# Reading an interface one edit at a time: a minibinder against histidinol-phosphatase

The target is a histidinol-phosphatase from a Bacillota bacterium, or possibly one domain of it. The site poses a mixed chemical problem. One target helix shows a greasy stretch, Phe97, Leu100 and Leu104, interrupted by polar Ser101 and acidic Glu102. Beside it runs a strand, Val111 to Ala113, leading into a loop with Phe115 and Asp116. On the far side lie Val126, Phe129 and positively charged Lys130. A binder has to bury several aromatic rings without leaving polar groups or charges poorly matched.

The binder is a 64-residue minibinder: a short strand near its start, then three helices. Every structure and every verdict here is computed, with a prediction model's view of the interface standing in for a binding measurement. Whether any of these designs really binds is unknown.

The target sequence: MTTEHFDLANPVTKVDDIPDYEMYSQTINSLNKRFGNRVLKGIKIGYIASEKDRIIDYLADKDYDLKILSVHHNGQFDYLDDEVKDMDPAIVIPQYFAQLSEALVVIEADVFAHFDYGFRVFGLSVAEFKQYEA

The starting binder, our first parent sequence: HRYLIMYSDYFQEFAKKGSKEVEEVEKNMEKLSRMVKNGASEDEIEKQLFKIATLALELYEKYQ

Structure prediction before any mutation:
């Protein structure tokens, strides 16, 4: 399986990563025909609420075998940036979980990946982590 | 379908050990999948996600 990447409003790269589905699909179809097998079509979707309609519209007429959903950033920072270590977990963590729950409601996905992405940098014990439940 | 949750590079390694803690995380991931399909609220989903994260972190602390 090979995957495309769909990631909008990335505050680190400042560049939207928007797949060319027709070129991707034609390439995979050609490989499958040439070698007599089925390579699966996949996409990794970075959810961002400000762009949810673009994500929904993009996916509406595409035929992916596997959709992998995750949350990497909030449009202001990537959750794994070193500077996040100095932020207040009481602000970051509830915001991250709200973003995760919205992503699952909005996007029909097969896999939900890296769900610790938004709190991993804090290096919390279980006892510390439990304090941040909204 | 079923949601798979990857907690770090080590979660798959812990899953191979076949513990009751891994089984509990997996049961709660299956519950999350059903909640989403059945139209649970964002608040209910968020609480379930936080529970799964807590269980996964407990597993990580125990077996690292």
């Amino acid at each position: 399986m090979t995957t495309e990447h769909f990631d909008l409003a990335n505050p680190v790269t400042k560049v939207d990563d928007i797949p060319d589905y027709e070129m991707y699909s034609q390439t995979i179809n050609s490989l499958n025909k040439r070698f007599g097998n089925r390579v699966l079509k996949g996409i990794k979707i970075g959810y961002i609420a400000s762009e949810k309609d673009r994500i929904i519209d993009y996916l509406a007429d595409k035929d992916y075998d596997l959709k992998i959903l995750s949350v990497h950033h909030n449009g202001q920072f990537d959750y794994l940036d070193d500077e996040v270590k100095d932020m207040d977990p009481a602000i970051v963590i509830p915001q991250y979980f709200a973003q995760l729950s919205e992503a699952l409601v909005v996007i029909e996905a097969d896999v939900f990946a890296h769900f610790d992405y938004g709190f991993r940098v804090f290096g919390l014990s279980v006892a510390e982590f439990k304090q941040y439940e909204a | 379908h079923r949601y798979l949750i990857m907690y770090s590079d080590y979660f798959q390694e812990f899953a191979k050990k076949g513990s009751k803690e891994v089984e509990e995380v997996e049961k709660n991931m299956e519950k999350l999948s059903r909640m989403v399909k059945n139209g649970a609220s964002e608040d209910e989903i968020e609480k379930q996600l936080f529970k799964i994260a807590t269980l996964a972190l407990e597993l990580y602390e125990k077996y690292q």

Each variant is compared with the parent sequence of the moment, and replaces it only if it is predicted to do better.

## The strand beside Phe112 and Phe115

Problem: His1 sits in the binder's opening loop and Met6 on its strand. Will H1S plus M6F let the binder engage the target more strongly?

Solution: No, about as strongly, by prediction, so the parent sequence stays. Residue 1 has no steady contact with the target as either His or Ser. Met6 only grazes the target's Phe112 and Phe115, while Phe6 settles against Phe115. That aromatic contact is new, but it brings no predicted gain.

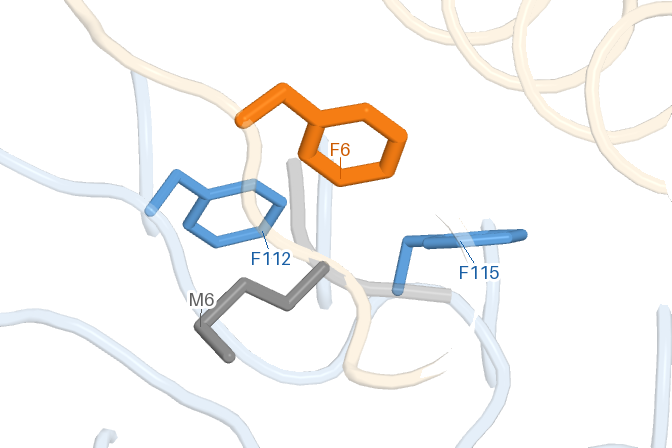
With the old binder laid onto the new pose, M6F is shown near target Phe112 and Phe115, the old side chain in gray, the new one in orange and the target in blue. Only one of the repeated predictions is pictured each time, with dashes for its possible hydrogen bonds; a bond that most other predictions lack is treated as absent in the text.

## The helix face around Ser101 and Glu102

Problem: Three edits arrive together: L4D on the strand, V36Q on the second helix and E42W at the start of the third. Tighter, looser or same binding?

Solution: Looser, the model predicts, and the parent sequence is kept. Leu4 packs on the target's Val111, whereas Asp4 has only faint contact there. Gln36 swaps Val36's packing on Leu104 for side-chain hydrogen bonds to the backbone of Leu104 and Ile107. Trp42 rests on Ser101 but loses Glu42's contacts with Glu102 and Val105. A likely factor is the charged Asp in a greasy spot, though the trio can't be separated.

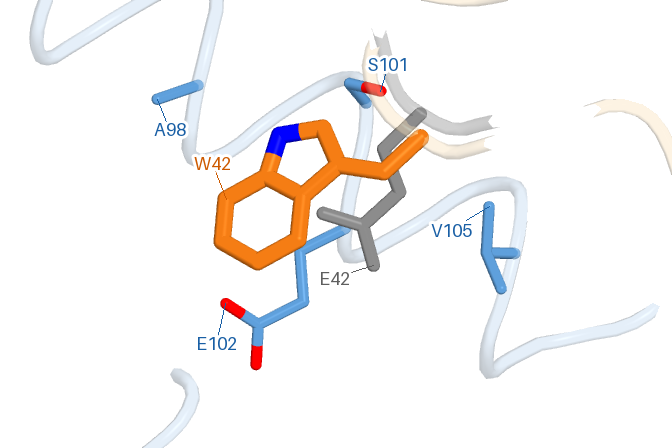
E42W is shown beside target residues Ala98, Ser101, Glu102 and Val105.

Problem: The next variant carries H1R, L4G and, one helical turn beyond residue 42, E46L. Does this trio make a better or a worse binder?

Solution: A worse binder, according to the prediction, so nothing is carried forward. Arg1 makes only a passing contact with Asp110. Leu46 keeps Glu46's packing on Phe97 and adds Ala98, so the contacts there don't explain the drop. Gly4 has no side chain to pack on Val111, which may be part of the cost.

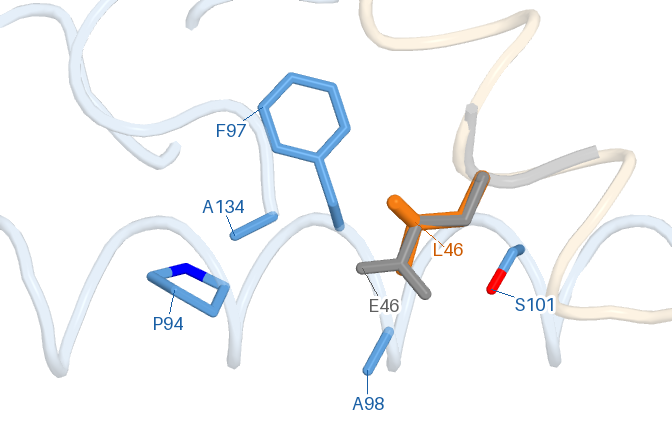
E46L is shown against target residues Pro94, Phe97, Ala98, Ser101 and Ala134.

## The pocket lined by Phe97, Phe119 and Phe129

Problem: Ala53 and Leu57 sit one turn apart on the third helix. If the A53Q and L57I variant were made, would it lose grip on the target?

Solution: Yes, its grip is predicted to loosen, and by a large margin. The parent sequence stands. In it, Ala53 nestles among Phe97, Phe115, Phe119 and Phe129, and Leu57 packs on Phe129. The model can't place the variant with confidence, so there are no new contacts to compare. A larger, polar Gln probably fits poorly among those rings, but L57I may share the blame.

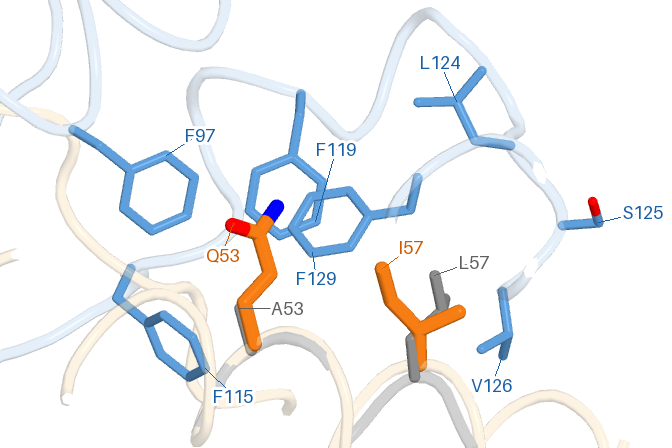
A53Q and L57I, laid onto the earlier design's pose, are shown among target residues Phe97, Phe115, Phe119, Leu124, Ser125, Val126 and Phe129.

## Position 42, opposite Glu102

Problem: K17I lies on the first helix, and E42Q returns to the start of the third. In which direction does the pair push binding?

Solution: Upward, in the prediction, and plainly enough that this variant becomes the new parent sequence. Residue 17 has no steady target contact before or after. Glu42 sits close to the target's Glu102, two like charges together. Gln42 keeps the packing on Glu102 and Val105, removes the charge, and adds side-chain hydrogen bonds to Ser101 and to the backbone of Ala98. Losing that repulsion is a reasonable explanation, although K17I came along too.

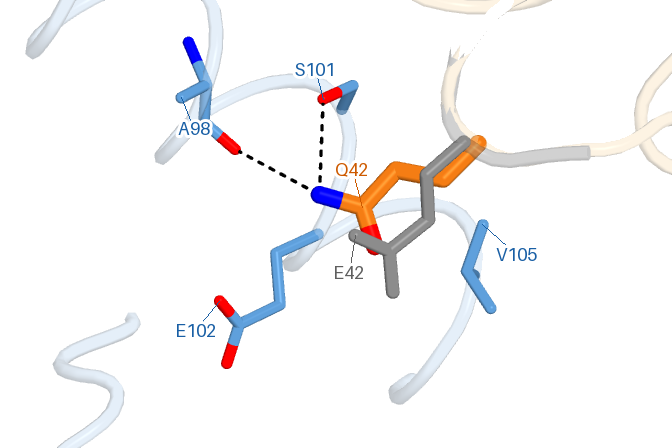
E42Q is shown facing target residues Ala98, Ser101, Glu102 and Val105.

## The middle of the long helix

Problem: K47E, L49Y and T54R all fall on the third helix. Which direction does predicted affinity for the target move?

Solution: Downward, and far, so the parent sequence remains. Lys47 had little contact to lose. Arg54 keeps Thr54's packing on Phe129 and Lys130, though it sets a positive charge near a positive Lys130. Tyr49 still touches Phe97, Leu100 and Phe112 and gains Phe115, but it gives up Ser101 and Leu104. The bulkier, more polar Tyr may suit this greasy patch less well than Leu; the trio leaves that unproven.

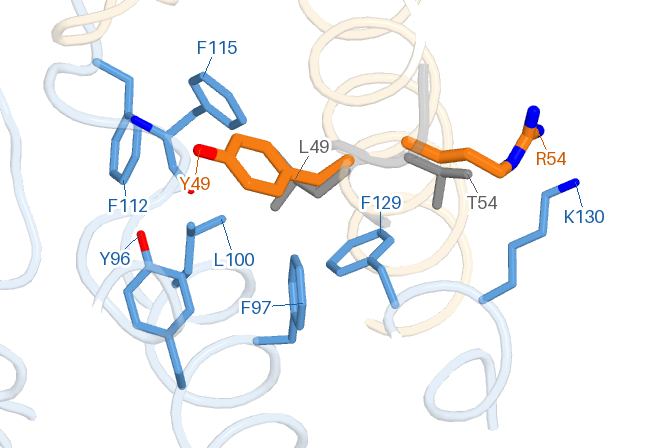
L49Y and T54R are shown near target residues Tyr96, Phe97, Leu100, Phe112, Phe115, Phe129 and Lys130.

Problem: Now Q42L, L49E and A53K change three contact positions of the same helix. Will they let the binder engage the target more strongly?

Solution: No, far less strongly, the model predicts, and the parent sequence is unchanged. There is again no trustworthy pose for the variant. What is at stake is clear from the parent: Gln42's hydrogen bonds, Leu49's packing from Phe97 to Phe112, and Ala53's place among Phe97, Phe119 and Phe129. Putting charges at 49 and 53, against mostly greasy surroundings, is the likeliest problem.

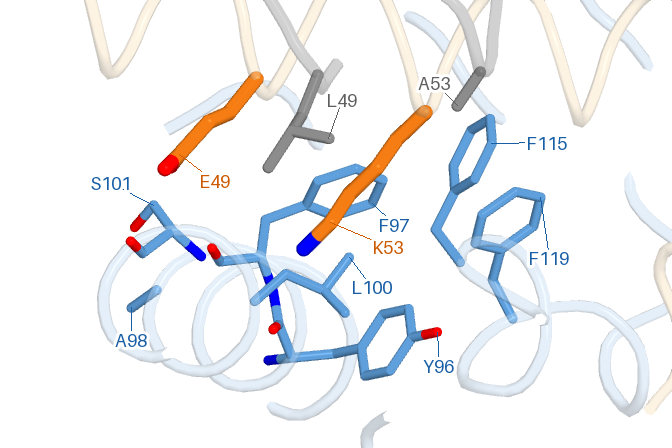
L49E and A53K, laid onto the earlier design's pose, are shown near target residues Tyr96, Phe97, Ala98, Leu100, Ser101, Phe115 and Phe119.

## From the strand to Asp116

Problem: L4V trims the strand, Y10M alters the first helix and E46G strips a side chain from the third. Tighter, looser or same?

Solution: Much looser, on the model's reckoning; the parent sequence holds its place. Val4 keeps Phe112 but loses Val111. Tyr10 had packed on Asp116, Phe119 and Arg120, and Met10 finds no steady contact. Gly46 barely reaches Phe97 and Ser101. Contacts from Ser8 and Asp9 to Asp116 vanish as well. Lost side-chain packing at several points fits the result, with no way to rank the three edits.

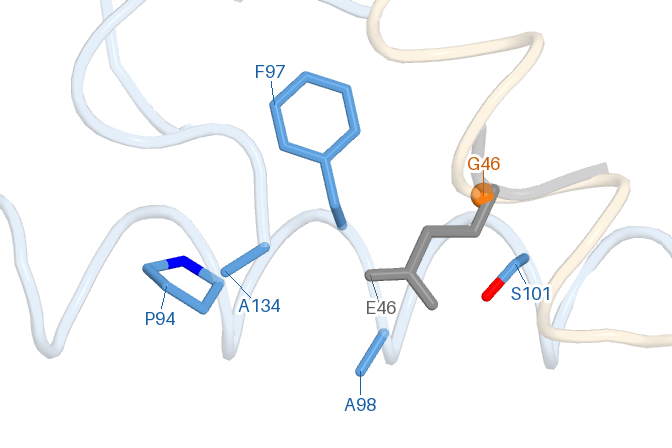
E46G is shown beside target residues Pro94, Phe97, Ala98, Ser101 and Ala134.

Problem: H1S appears again, this time with L4I on the strand and I52T on the third helix. Would this be a better or a worse binder?

Solution: A better binder, the prediction says, and it becomes the new parent sequence. Ser1 still touches nothing steadily, and Thr52 keeps Ile52's packing on Phe115. Ile4 now pairs backbone to backbone with Asp110 and Phe112 in place of Leu4's side-chain packing. Nearby, Tyr3 gains packing on Leu104, Asp110 and Val111. The resettled strand is a plausible source of the gain, but the edits were not tested apart.

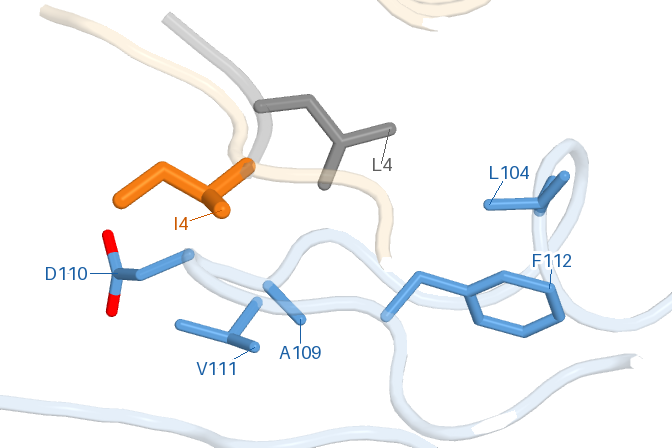
L4I is shown along target residues Leu104, Ala109, Asp110, Val111 and Phe112.

## The loop at Tyr7

Problem: Y7S and D9P alter the loop after the strand, while E61P sits near the end of the third helix. Would this variant lose its grip?

Solution: Yes, its grip is predicted to loosen, so the parent sequence stays. Tyr7 packs on Phe115, Asp116 and Phe119; Ser7 loses all of that and keeps only a backbone pairing, now with His114. Pro9 gains packing on Arg120. Pro61 loses Glu61's contacts with Val126, including a hydrogen bond to its backbone. Swapping an aromatic ring for a small polar group probably hurts, but E61P is a second suspect.

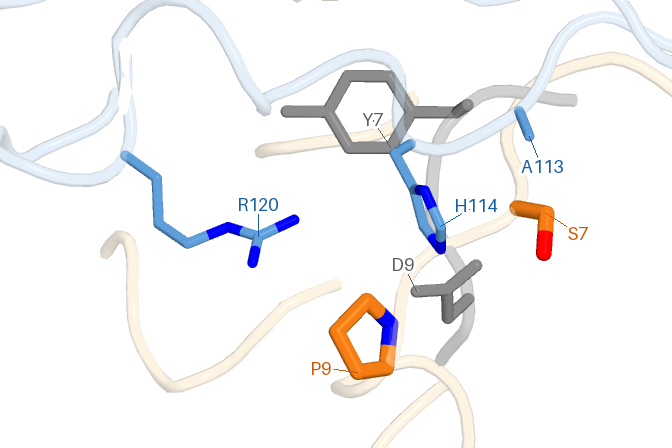
With the old binder laid onto the new pose, Y7S and D9P are shown near target residues Ala113, His114 and Arg120.

Problem: Y7S comes back with E46S and T54V, both on the third helix. In which direction does the trio push binding?

Solution: Sharply downward, by prediction, leaving the parent sequence in place. Ser7 retains some packing on Phe115 but loses Asp116 and Phe119. Ser46 only brushes the residues Glu46 packs on: Phe97, Ala98 and Ser101. Val54 keeps Lys130 and adds Phe129, so its contacts offer no reason for the fall. The shortened side chains at 7 and 46 are the likelier causes.

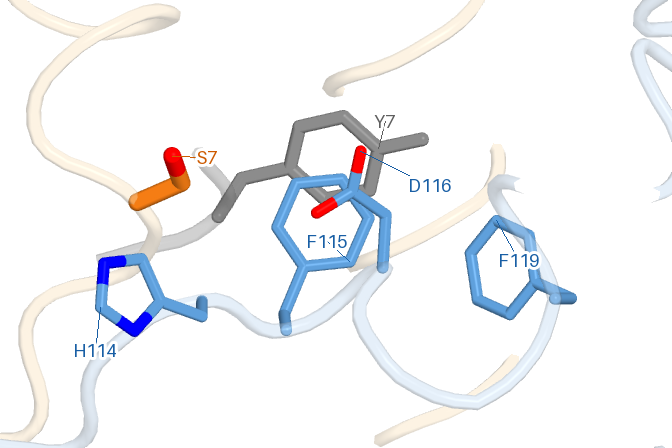
Y7S is shown near target residues His114, Phe115, Asp116 and Phe119.

Problem: R2N joins Y7E and T54V. Which way does the predicted affinity move?

Solution: Downward, and the parent sequence is retained. Residue 2 grazes Asp110 as either Arg or Asn, and Val54 again gains Phe129. Glu7 loses Tyr7's packing and its backbone pairing, with only slight contact left at Phe112, Ala113 and His114. A negative charge replacing an aromatic ring near Asp116 is a poor trade, and probably the main one here.

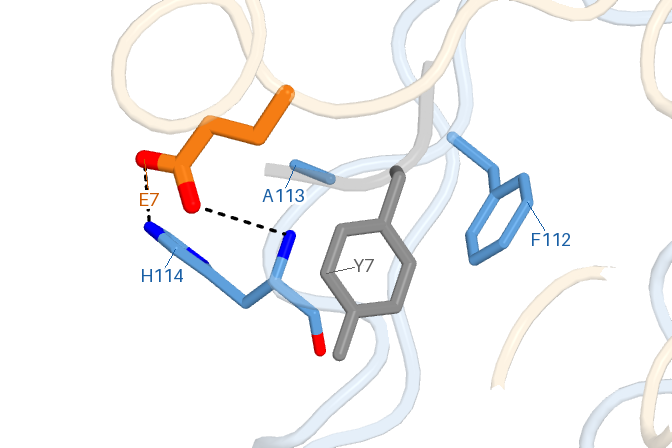
With the old binder laid onto the new pose, Y7E is shown near target residues Phe112, Ala113 and His114.

Problem: Y7E and T54V now travel with F14I, on the first helix. Will the binder engage the target more strongly?

Solution: No, far less strongly, in the model's estimate, and the parent sequence is kept. Glu7 does pair through its backbone with Phe112 and His114, but the Tyr packing is gone. Residue 14 has no steady contact with the target as Phe or Ile, so the contacts don't show what F14I contributes.

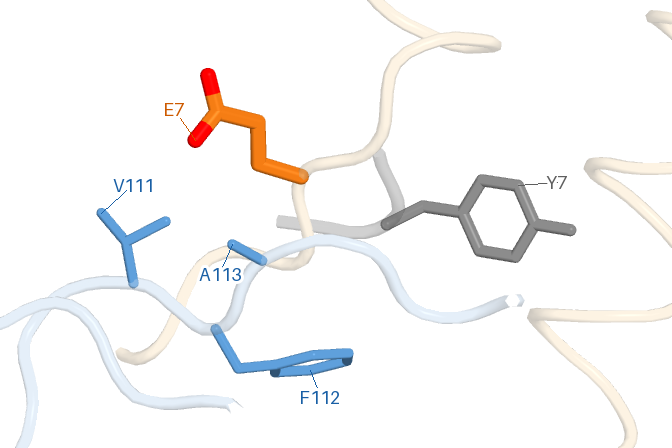
With the old binder laid onto the new pose, Y7E is shown near target residues Val111, Phe112 and Ala113.

## Strand and long helix together

Problem: I5R is on the strand, with A53S and E61L on the third helix. Tighter, looser or same?

Solution: Looser, the model predicts, with the parent sequence unchanged. Ile5 packs on Phe112 and Phe115; Arg5 gives that up for backbone pairing with Asp110 and Phe112. Ser53 keeps Phe97 and Phe129 but exchanges Phe119 for Phe115. Leu61 loses the hydrogen bond to Val126's backbone and packs on Ser125. A charged Arg in place of greasy Ile may matter most, though all three edits are candidates.

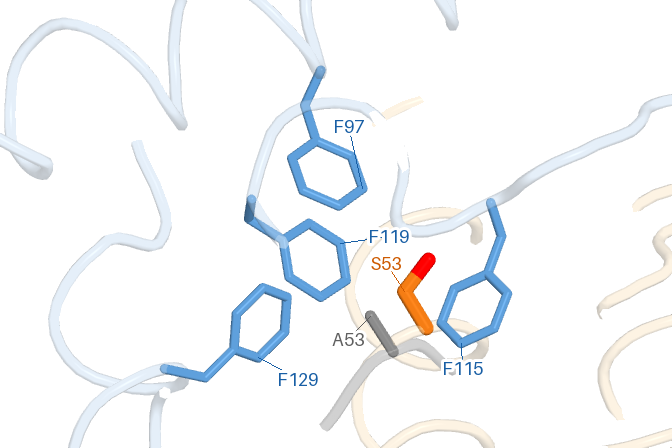
A53S is shown among target residues Phe97, Phe115, Phe119 and Phe129.

Problem: I4L reverses an earlier edit, alongside I45A and E46D on the third helix. Does that give a better or a worse binder?

Solution: A much worse binder, by prediction, so the parent sequence stands. Leu4 packs on Leu104, Val111 and Phe112 but loses Ile4's backbone pairing, which passes to Ile5. Ala45 is left with faint contact where Ile45 packed on Ser101 and Leu104. Asp46, one carbon shorter than Glu, keeps Ser101 but not Phe97 or Ala98. Lost reach on the helix is a fair inference.

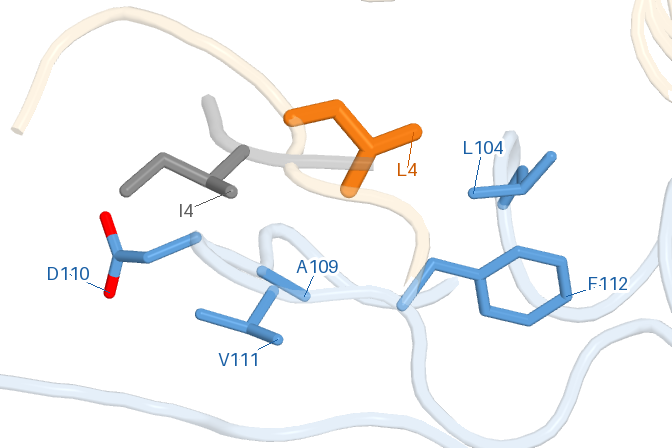
I4L is shown along target residues Leu104, Ala109, Asp110, Val111 and Phe112.

## The loop beside Asp116

Problem: Y7E and T54V are now tried as a pair, with no third edit. Would this variant lose its grip on the target?

Solution: Yes, its grip is expected to loosen, and the parent sequence is not replaced. Glu7 barely meets His114, and Tyr7's contacts with Phe115, Asp116 and Phe119 are gone. Val54 again packs on both Phe129 and Lys130, which points to Y7E as the likelier cost. The fall is smaller than when F14I was also present, suggesting that Phe14 matters despite not touching the target, perhaps by supporting the binder's own fold.

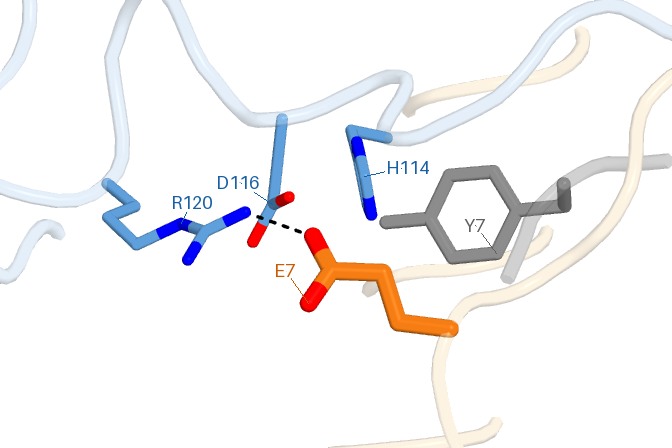
With the old binder laid onto the new pose, Y7E is shown near target residues His114, Asp116 and Arg120.

The overall best is therefore the variant that added H1S, L4I and I52T to the earlier K17I and E42Q. It is predicted to bind far better than the starting design.

The final binder sequence: SRYIIMYSDYFQEFAKIGSKEVEEVEKNMEKLSRMVKNGASQDEIEKQLFKTATLALELYEKYQ

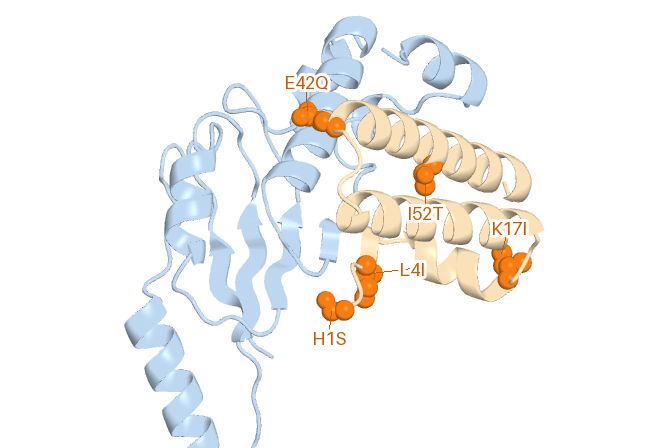
The whole final complex is shown with the target in pale blue, the binder in pale orange and the side chains that differ from the start as orange spheres.

## What this target wants from a binder

The predictions favor a long helix with a greasy centre. Leu49 covers Phe97, Leu100 and Leu104, and both Tyr and Glu there came with large losses. Position 53 wants something small: Ala fits among the phenylalanines, Gln and Lys appeared in far weaker variants, and even Ser came with a plain loss. Ile45 and Leu57 look worth keeping too, on thinner evidence.

At the helix's start, opposite Glu102, a neutral side chain that can hydrogen bond is favored. Gln42 fits, while Glu brings like charges together and Trp came with a loss. Glu46 seems to earn its place by reach, since Gly, Ser and Asp all lost contact in much weaker variants; Leu kept contact, so its case is open. Near the helix's end, Glu58 pairs its charge with Lys130, and Glu61 bonds to Val126's backbone. Pro and Leu at 61 both came with losses.

On the strand, position 4 favors Ile, with Asp and Gly poor choices, and position 5 seems to prefer a greasy side chain to Arg. Tyr7 has the steadiest support in the loop: every variant with Ser or Glu there was predicted to be weaker. Tyr3 was never edited, but each weaker variant of the final parent lost some of its packing, so it deserves protection.

Avoid, then, charges against the phenylalanines, bulk at position 53, and acid beside Glu102 or Asp116. Most edits came in groups, so these are leanings to test one at a time, and ultimately at the bench.